# An antibody Fv against an Actinomycetota CoA-binding protein

The starting design is an antibody Fv whose heavy chain (HC) and light chain (LC) sit across helices and adjoining loops of a CoA-binding protein from Actinomycetota. All structures here are computed, so every effect on binding is a prediction, not a measurement.

Target: MRTRPPIKELRRIYEESRTIAVVGASPDPNKRANVVPAYLKDQGYRIIPVNPNHDEVLGEMCYPSLLEVPDPVDVVDVFRPPIDCPDVARKAVGIGAKVLWLQLGILSDEAAHIAADGGLAFVEDHCIGQMHAMLGLGPGPVHDG

Starting design: VH: EVQLQESGPSLVKPSQTLSLTCSVTGDSITRGLWSWIRKFPGNKLEYMGYIDARGLTFYHPSLKSRISITRDTSKNQYYLQLNSVTTEDTATYYCARSPYYYWGQGTSVTVSS VL: DIVLTQSPATLSVTPGDSVSLSCRASQSVTADLHWYQQKSHESPRLLIKYIKRRVSGIPSRFSGSGSGTDFTLSINSVETEDFGMYFCQQDKGAVFTFGGGTKLEIK

This is the structural model for those sequences.
Amino acid sequence: MRTRPPIKELRRIYEESRTIAVVGASPDPNKRANVVPAYLKDQGYRIIPVNPNHDEVLGEMCYPSLLEVPDPVDVVDVFRPPIDCPDVARKAVGIGAKVLWLQLGILSDEAAHIAADGGLAFVEDHCIGQMHAMLGLGPGPVHDG
Amino acid sequence: EVQLQESGPSLVKPSQTLSLTCSVTGDSITRGLWSWIRKFPGNKLEYMGYIDARGLTFYHPSLKSRISITRDTSKNQYYLQLNSVTTEDTATYYCARSPYYYWGQGTSVTVSS
Amino acid sequence: DIVLTQSPATLSVTPGDSVSLSCRASQSVTADLHWYQQKSHESPRLLIKYIKRRVSGIPSRFSGSGSGTDFTLSINSVETEDFGMYFCQQDKGAVFTFGGGTKLEIK
Repeated sequence: MRTRPPIKELRRIYEESRTIAVVGASPDPNKRANVVPAYLKDQGYRIIPVNPNHDEVLGEMCYPSLLEVPDPVDVVDVFRPPIDCPDVARKAVGIGAKVLWLQLGILSDEAAHIAADGGLAFVEDHCIGQMHAMLGLGPGPVHDG
Repeated sequence: EVQLQESGPSLVKPSQTLSLTCSVTGDSITRGLWSWIRKFPGNKLEYMGYIDARGLTFYHPSLKSRISITRDTSKNQYYLQLNSVTTEDTATYYCARSPYYYWGQGTSVTVSS
Repeated sequence: DIVLTQSPATLSVTPGDSVSLSCRASQSVTADLHWYQQKSHESPRLLIKYIKRRVSGIPSRFSGSGSGTDFTLSINSVETEDFGMYFCQQDKGAVFTFGGGTKLEIK
């Protein structure tokens, strides 16, 4: 059974979070890994892109790993294949993030276990931008997940 | 600039506990992964374990029964305890921050009677 | 554990030669592969991070390449200061590991 936080907990995540690290962020405006974080940036979140293949995404310095990020991170938003998610989860726990969020179509039981052991809230198989809109917090991203 | 410095005894007797301190300046140990790594005679490096931003630890499985890594965030220090040492624990011990741009200078520890 | 296998164990060269050092991982480490130099009585020094990203202050004669499981550190025109040990290291797996090292020595 896949789990996600109740709507009350999701609303708290959006209301309390300021800084979102986006693992697998892309500079390609045709990809969800660009469109979703662009939407969140427009909604007032600080976006920290994380991708070893890029130096800049959405006008922000892009780090090659979560371990390189110098600032506190509230949410780790993941656009990586399921096989990479346990590593991302370990690093999210390691840097003291509060939430691990696996995007739509991305599921990992091992990442869920790592997040639980590290005390992180865990969401999988949902678009963080679409859920923001579902809660009435914004208009939602232009491209539907 | 991040700086790390190891301190502790250079000689420990077999069966005793090795205790080392890593003093950190230039960054907070509440961010990132703070590791202990040792180099044996013969130039082999062994990753021993780390303490993370939440204070949770990971230990190399071969050491899990006798290693402890702890921290004091008010002093910005983290510590290694290695119980029941033998002569095979003779090594140079390093503290390091992941990613490992920053290493301490290392402290040589000999385990002998 | 992800095992990193470095070859050759020893590489004897004359200053001015160009060399390649190999590191193979037992499973994919994606981009989480790093290279260190260690000279006698010194701490390891990070040369290359994330396969190919040269650390500030490292000479351009050092470069890294590869992907997934096969990685190479290249030194173009070895200088006398380059002799020493070279290690690869991964931080993709649950257990971080080092390779066994390659000793670069004068012929």

Numbering runs sequentially along each chain, not by an antibody scheme, and residues without HC or LC belong to the target. The HC covers Leu67 and the stretch around Gly94. The LC faces Pro52 and a charged helix bearing Asp84, Asp87, Arg90 and Lys91. The chains meet at Glu68.

## Pro52, Arg90 and Glu68

Design 1 combines HC Tyr101Asp, LC Ala31Ser and LC Ala94Ser. The tyrosine lies against Glu68 and hydrogen-bonds to it, while the alanines rest on Pro52 and Arg90, respectively. The set is predicted to be harmful. The serines keep those contacts, but HC Asp101 finds no stable partner. Losing the tyrosine and putting an acid near Glu68 may both contribute.

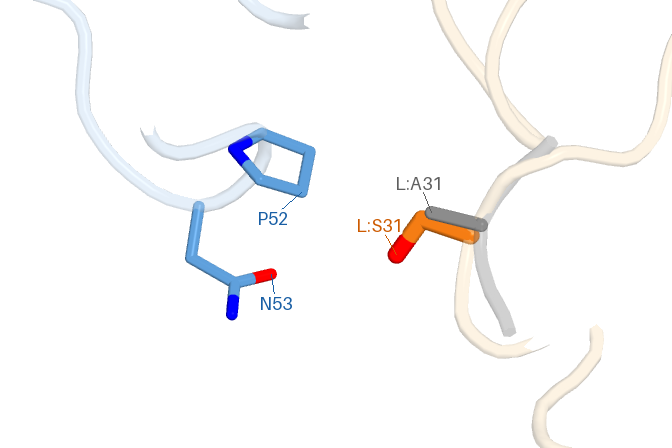
LC Ala31Ser beside Pro52 and Asn53, with the old side chain gray, the new one orange and target residues blue. Each close-up shows one of several predicted models, with close polar atoms joined by dashes; the discussion ignores those that don't recur across predictions.

Design 2 changes the same alanines over Pro52 and Arg90, with LC Ala31Thr and LC Ala94Ser. This is predicted to be very harmful. Both contacts persist and HC Arg54 gains Leu120, so the contacts do not explain the drop.

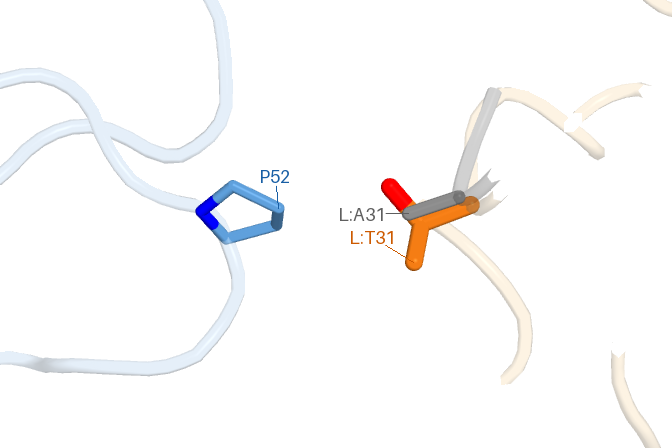
LC Ala31Thr next to Pro52.

## The HC loops near Pro70 and Gly118

HC Arg31Trp, alone in design 3, replaces an arginine that hydrogen-bonds to the Pro70 backbone. The edit is predicted to be harmful. Tryptophan only grazes Val69 and Ile95, and HC Tyr101 loses its packing against Glu68. The ring apparently offers too little to replace the polar contact.

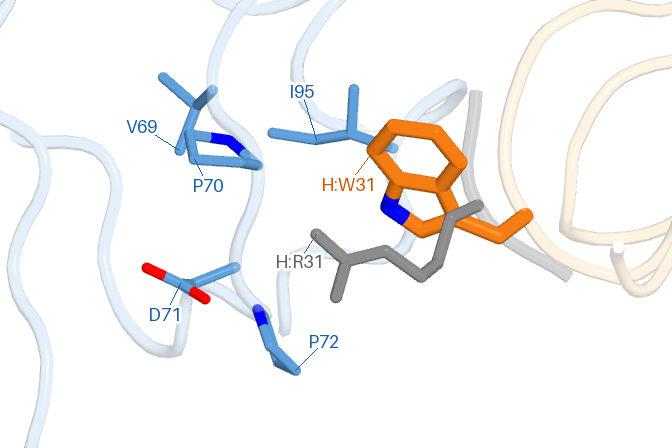
HC Arg31Trp near Val69, Pro70 and Ile95.

Design 4 makes HC Arg54Trp, LC Thr30His and LC Asp91Ile. The arginine lies on Gly96 and hydrogen-bonds to the backbones of Ala97 and Gly118. The threonine brushes Asp84, and the aspartate's backbone bonds to Lys91. Together they are predicted to be very harmful, and the Fv cannot be placed reliably. Arginine suits exposed backbone carbonyls, so its loss is a plausible but unisolated cause.

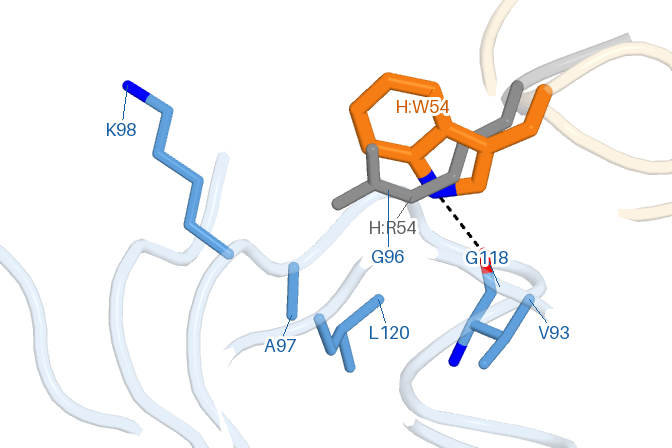
HC Arg54Trp near Gly96, Ala97 and Gly118.

In design 5 the edits are HC Gly32Ser, HC Leu56Tyr and HC Tyr101Leu. The glycine skims Gly94, the leucine skims Val93, Asp117 and Gly118, and the tyrosine holds Glu68. The combination is predicted to be harmful. HC Ser32 remains marginal and HC Tyr56 settles against Gly118, but HC Leu101 makes no lasting contact. As in design 1, losing the hydrogen bond to Glu68 may matter.

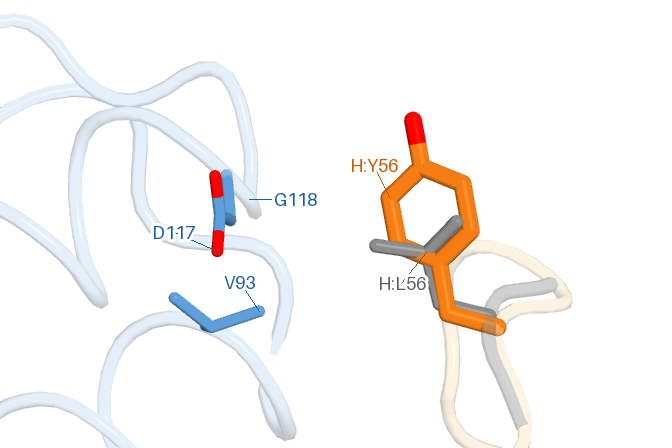
HC Leu56Tyr beside Val93, Asp117 and Gly118.

## The charged helix and its surroundings

Design 6 carries LC Thr30Pro, LC Lys49Leu and LC Asp91Tyr. The original residues respectively brush Asp84, form a salt bridge with Glu68 and bond through the backbone to Lys91. These edits are predicted to be strongly harmful. The proline has no consistent contact, the leucine hardly reaches Glu68, and the tyrosine lies against Asp87 and Lys91. LC Arg53 gains a bond to the His54 backbone, but LC Lys92 loses its Asp84 bridge and its packing on Asp87. The lost charge pairs probably outweigh the gains.

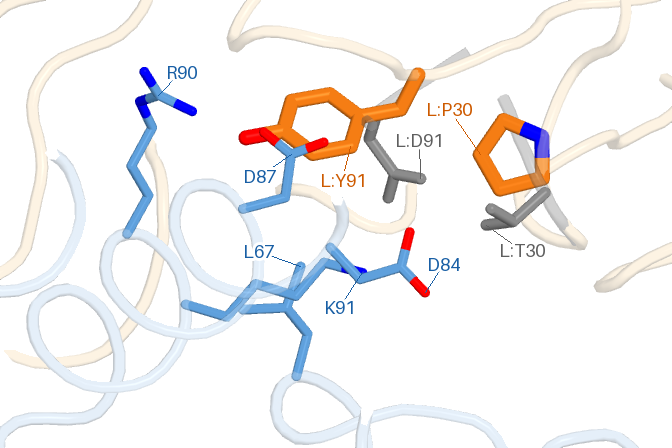
LC Asp91Tyr and LC Thr30Pro near Asp84, Asp87 and Lys91.

LC Asp32Leu and LC Gly93Asn make up design 7. The aspartate pairs with Lys91 while sitting near the like-charged Asp87, and the glycine lightly touches Arg90. This pair is predicted to be very harmful. The leucine only grazes Pro64 and Lys91, the asparagine just reaches Asp87, and LC Lys92 stops packing against Asp87. The salt bridge may be worth more than relief from the repulsion.

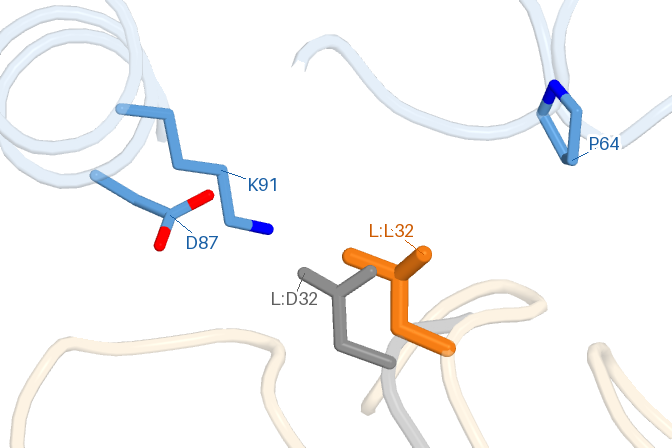
LC Asp32Leu near Pro64, Asp87 and Lys91.

Design 8 brings together HC Leu56Asp, HC Pro99Trp and LC Gly93Val. The proline rests on Leu67 and Glu68, the leucine skims Val93, Asp117 and Gly118, and the glycine skims Arg90. The result is predicted to be severely harmful, with no dependable binding arrangement. Tryptophan may crowd Leu67, though any of the edits could contribute.

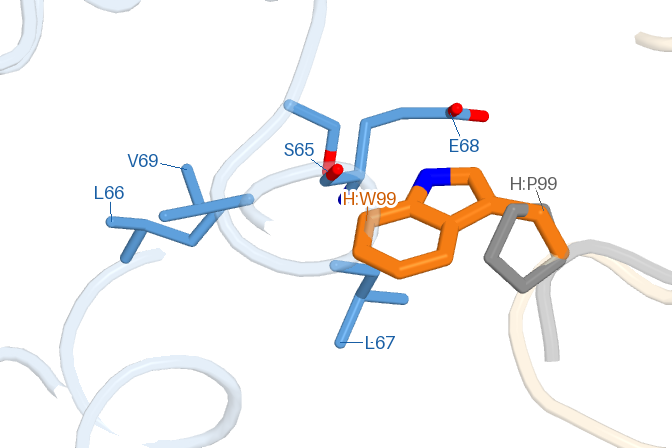
HC Pro99Trp, laid onto the earlier design's pose, beside Leu67 and Glu68.

Design 9 pairs HC Leu56Asn, at that same lightly engaged leucine, with LC Lys92Arg. The lysine bridges Asp84 and Asp87, and its backbone bonds to Arg90. The edits are predicted to be helpful, and both carry forward in the best design so far. Arginine keeps the salt bridges and trades the Arg90 bond for one to the Ile83 backbone, while the asparagine only brushes Val93. The broad guanidinium group probably suits this acidic patch, although its effect is not isolated.

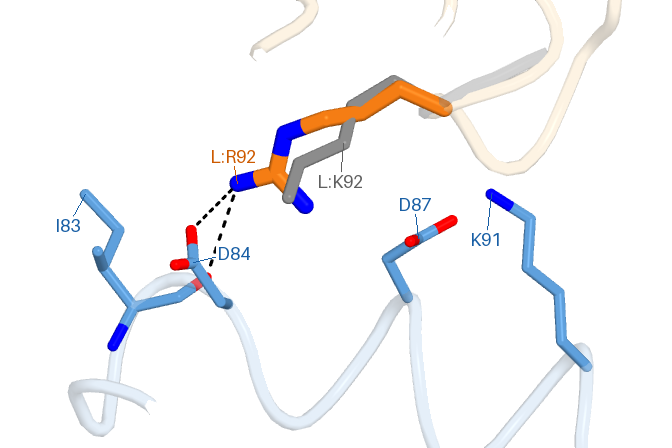
LC Lys92Arg beside Ile83, Asp84 and Asp87.

## Leu67 and the Gly94 turn

Design 10 introduces HC Gly32Leu and HC Pro99Leu. The glycine skims Gly94, and the proline now rests on Leu67 alone. The two are predicted to be very harmful. Yet HC Leu32 meets Ile95, HC Leu99 meets Leu67 and Glu68, and HC Arg31 recovers its bond to Pro70. Contacts do not explain this result; replacing glycine and proline may disturb the loop shapes.

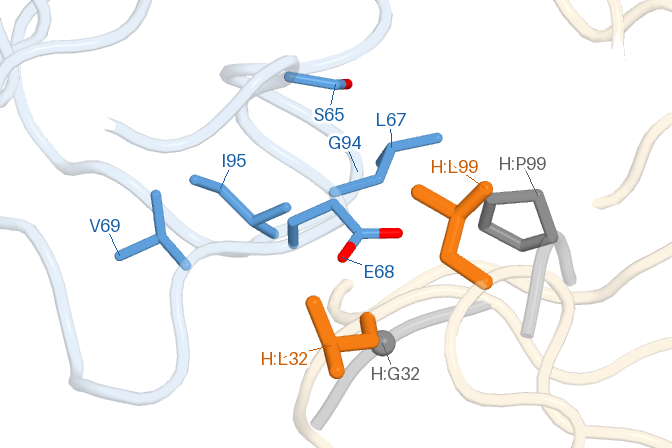
HC Gly32Leu and HC Pro99Leu near Leu67, Glu68, Gly94 and Ile95.

In design 11, HC Asp52Glu lengthens a residue lying on Gly94, and HC Arg54Asn shortens the one bonding to Ala97 and Gly118. They are predicted to be highly harmful, leaving the Fv's position uncertain. Asparagine may be too short to reach those backbones, and glutamate may crowd the turn.

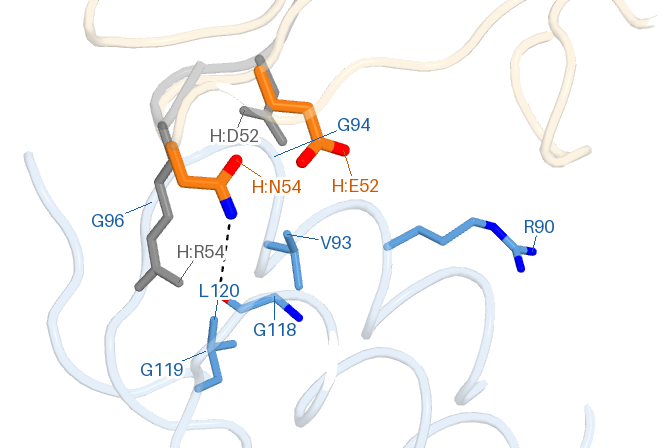
HC Arg54Asn and HC Asp52Glu near Gly94, Gly96 and Gly118.

Design 12 changes only the proline on Leu67, with HC Pro99Ile. This alone is predicted to be very harmful, and no trustworthy pose emerges. With designs 8 and 10, it suggests that the loop needs proline's compact, constrained ring more than a larger hydrophobic group.

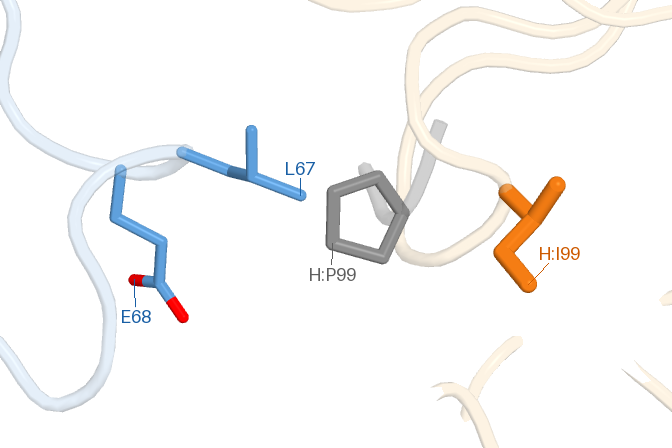
HC Pro99Ile beside Leu67 and Glu68.

HC Ala53Val is design 13. The alanine contacts Ile95 and shares a backbone hydrogen bond with Gly94. The edit is predicted to be helpful and joins the best design so far. Valine keeps the Ile95 contact, though the hydrogen bond drops out. A fuller nonpolar fit against Ile95 is the likely benefit.

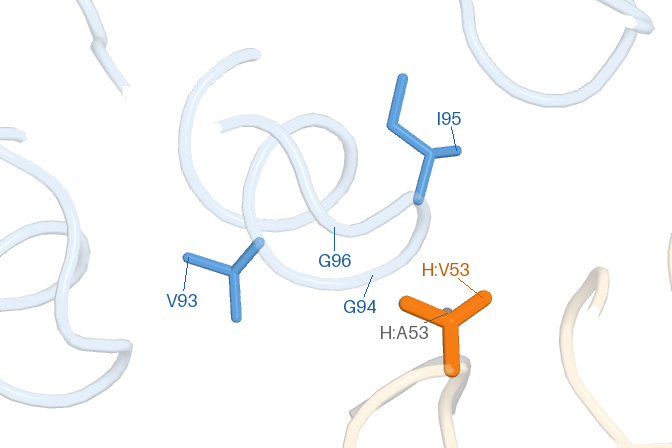
HC Ala53Val beside Gly94 and Ile95.

Design 14 makes HC Leu33Ile, HC Asp52Gly and HC Ser98Val. The leucine spans Leu67 and Gly94, the aspartate lies on Gly94, and the serine hardly reaches Leu67. The set is predicted to be helpful, and all three are kept. Isoleucine covers Gly94 and Ile95, valine takes up Leu67, and glycine only skims Gly94. HC Val53 restores the Gly94 backbone bond and adds Gly96, while HC Asn56 settles against Val93. Removing the aspartate may let the loop sit closer, but no edit can be credited alone.

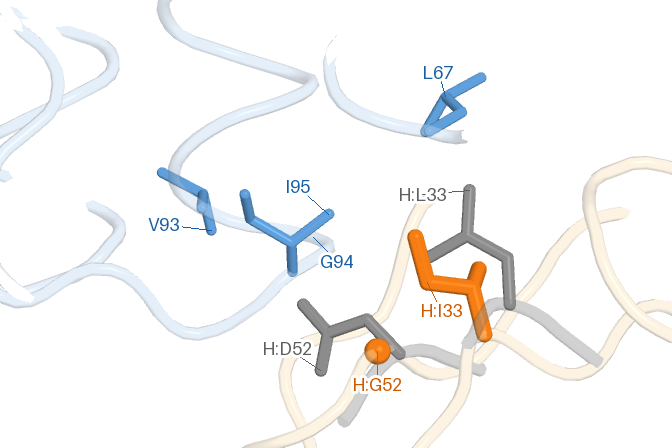
HC Leu33Ile and HC Asp52Gly near Leu67, Gly94 and Ile95.

## What this target wants

Design 14 is the best overall, with a confidently modeled interface and far better predicted binding than the start. It carries HC Leu33Ile, HC Asp52Gly, HC Ala53Val, HC Leu56Asn, HC Ser98Val and LC Lys92Arg.

Final design: VH: EVQLQESGPSLVKPSQTLSLTCSVTGDSITRGIWSWIRKFPGNKLEYMGYIGVRGNTFYHPSLKSRISITRDTSKNQYYLQLNSVTTEDTATYYCARVPYYYWGQGTSVTVSS VL: DIVLTQSPATLSVTPGDSVSLSCRASQSVTADLHWYQQKSHESPRLLIKYIKRRVSGIPSRFSGSGSGTDFTLSINSVETEDFGMYFCQQDRGAVFTFGGGTKLEIK

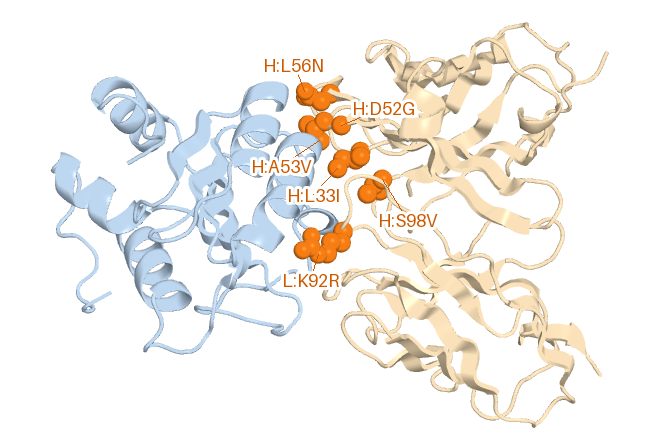
The final complex, with the target pale blue, the binder pale orange and side chains that differ from the start as orange spheres.

Over Leu67 and the Gly94 turn, the predictions favor compact nonpolar residues: HC Ile33, HC Val53, HC Val98 and HC Pro99, with HC Gly52 leaving room. They also favor HC Arg54 reaching the backbones of Ala97 and Gly118.

The charged sites appear to want complementary partners. Glu68 takes hydrogen bonds from HC Tyr101 and LC Tyr50 and a salt bridge from LC Lys49. LC Arg92 faces Asp84 and Asp87, and LC Asp32 pairs with Lys91.

The predictions argue against replacing HC Pro99 or putting tryptophan at HC position 31. Less certainly, because the edits came in groups, they disfavor trading polar anchors for hydrophobic bulk and enlarging the small residues HC Gly32, LC Ala31, LC Gly93 and LC Ala94.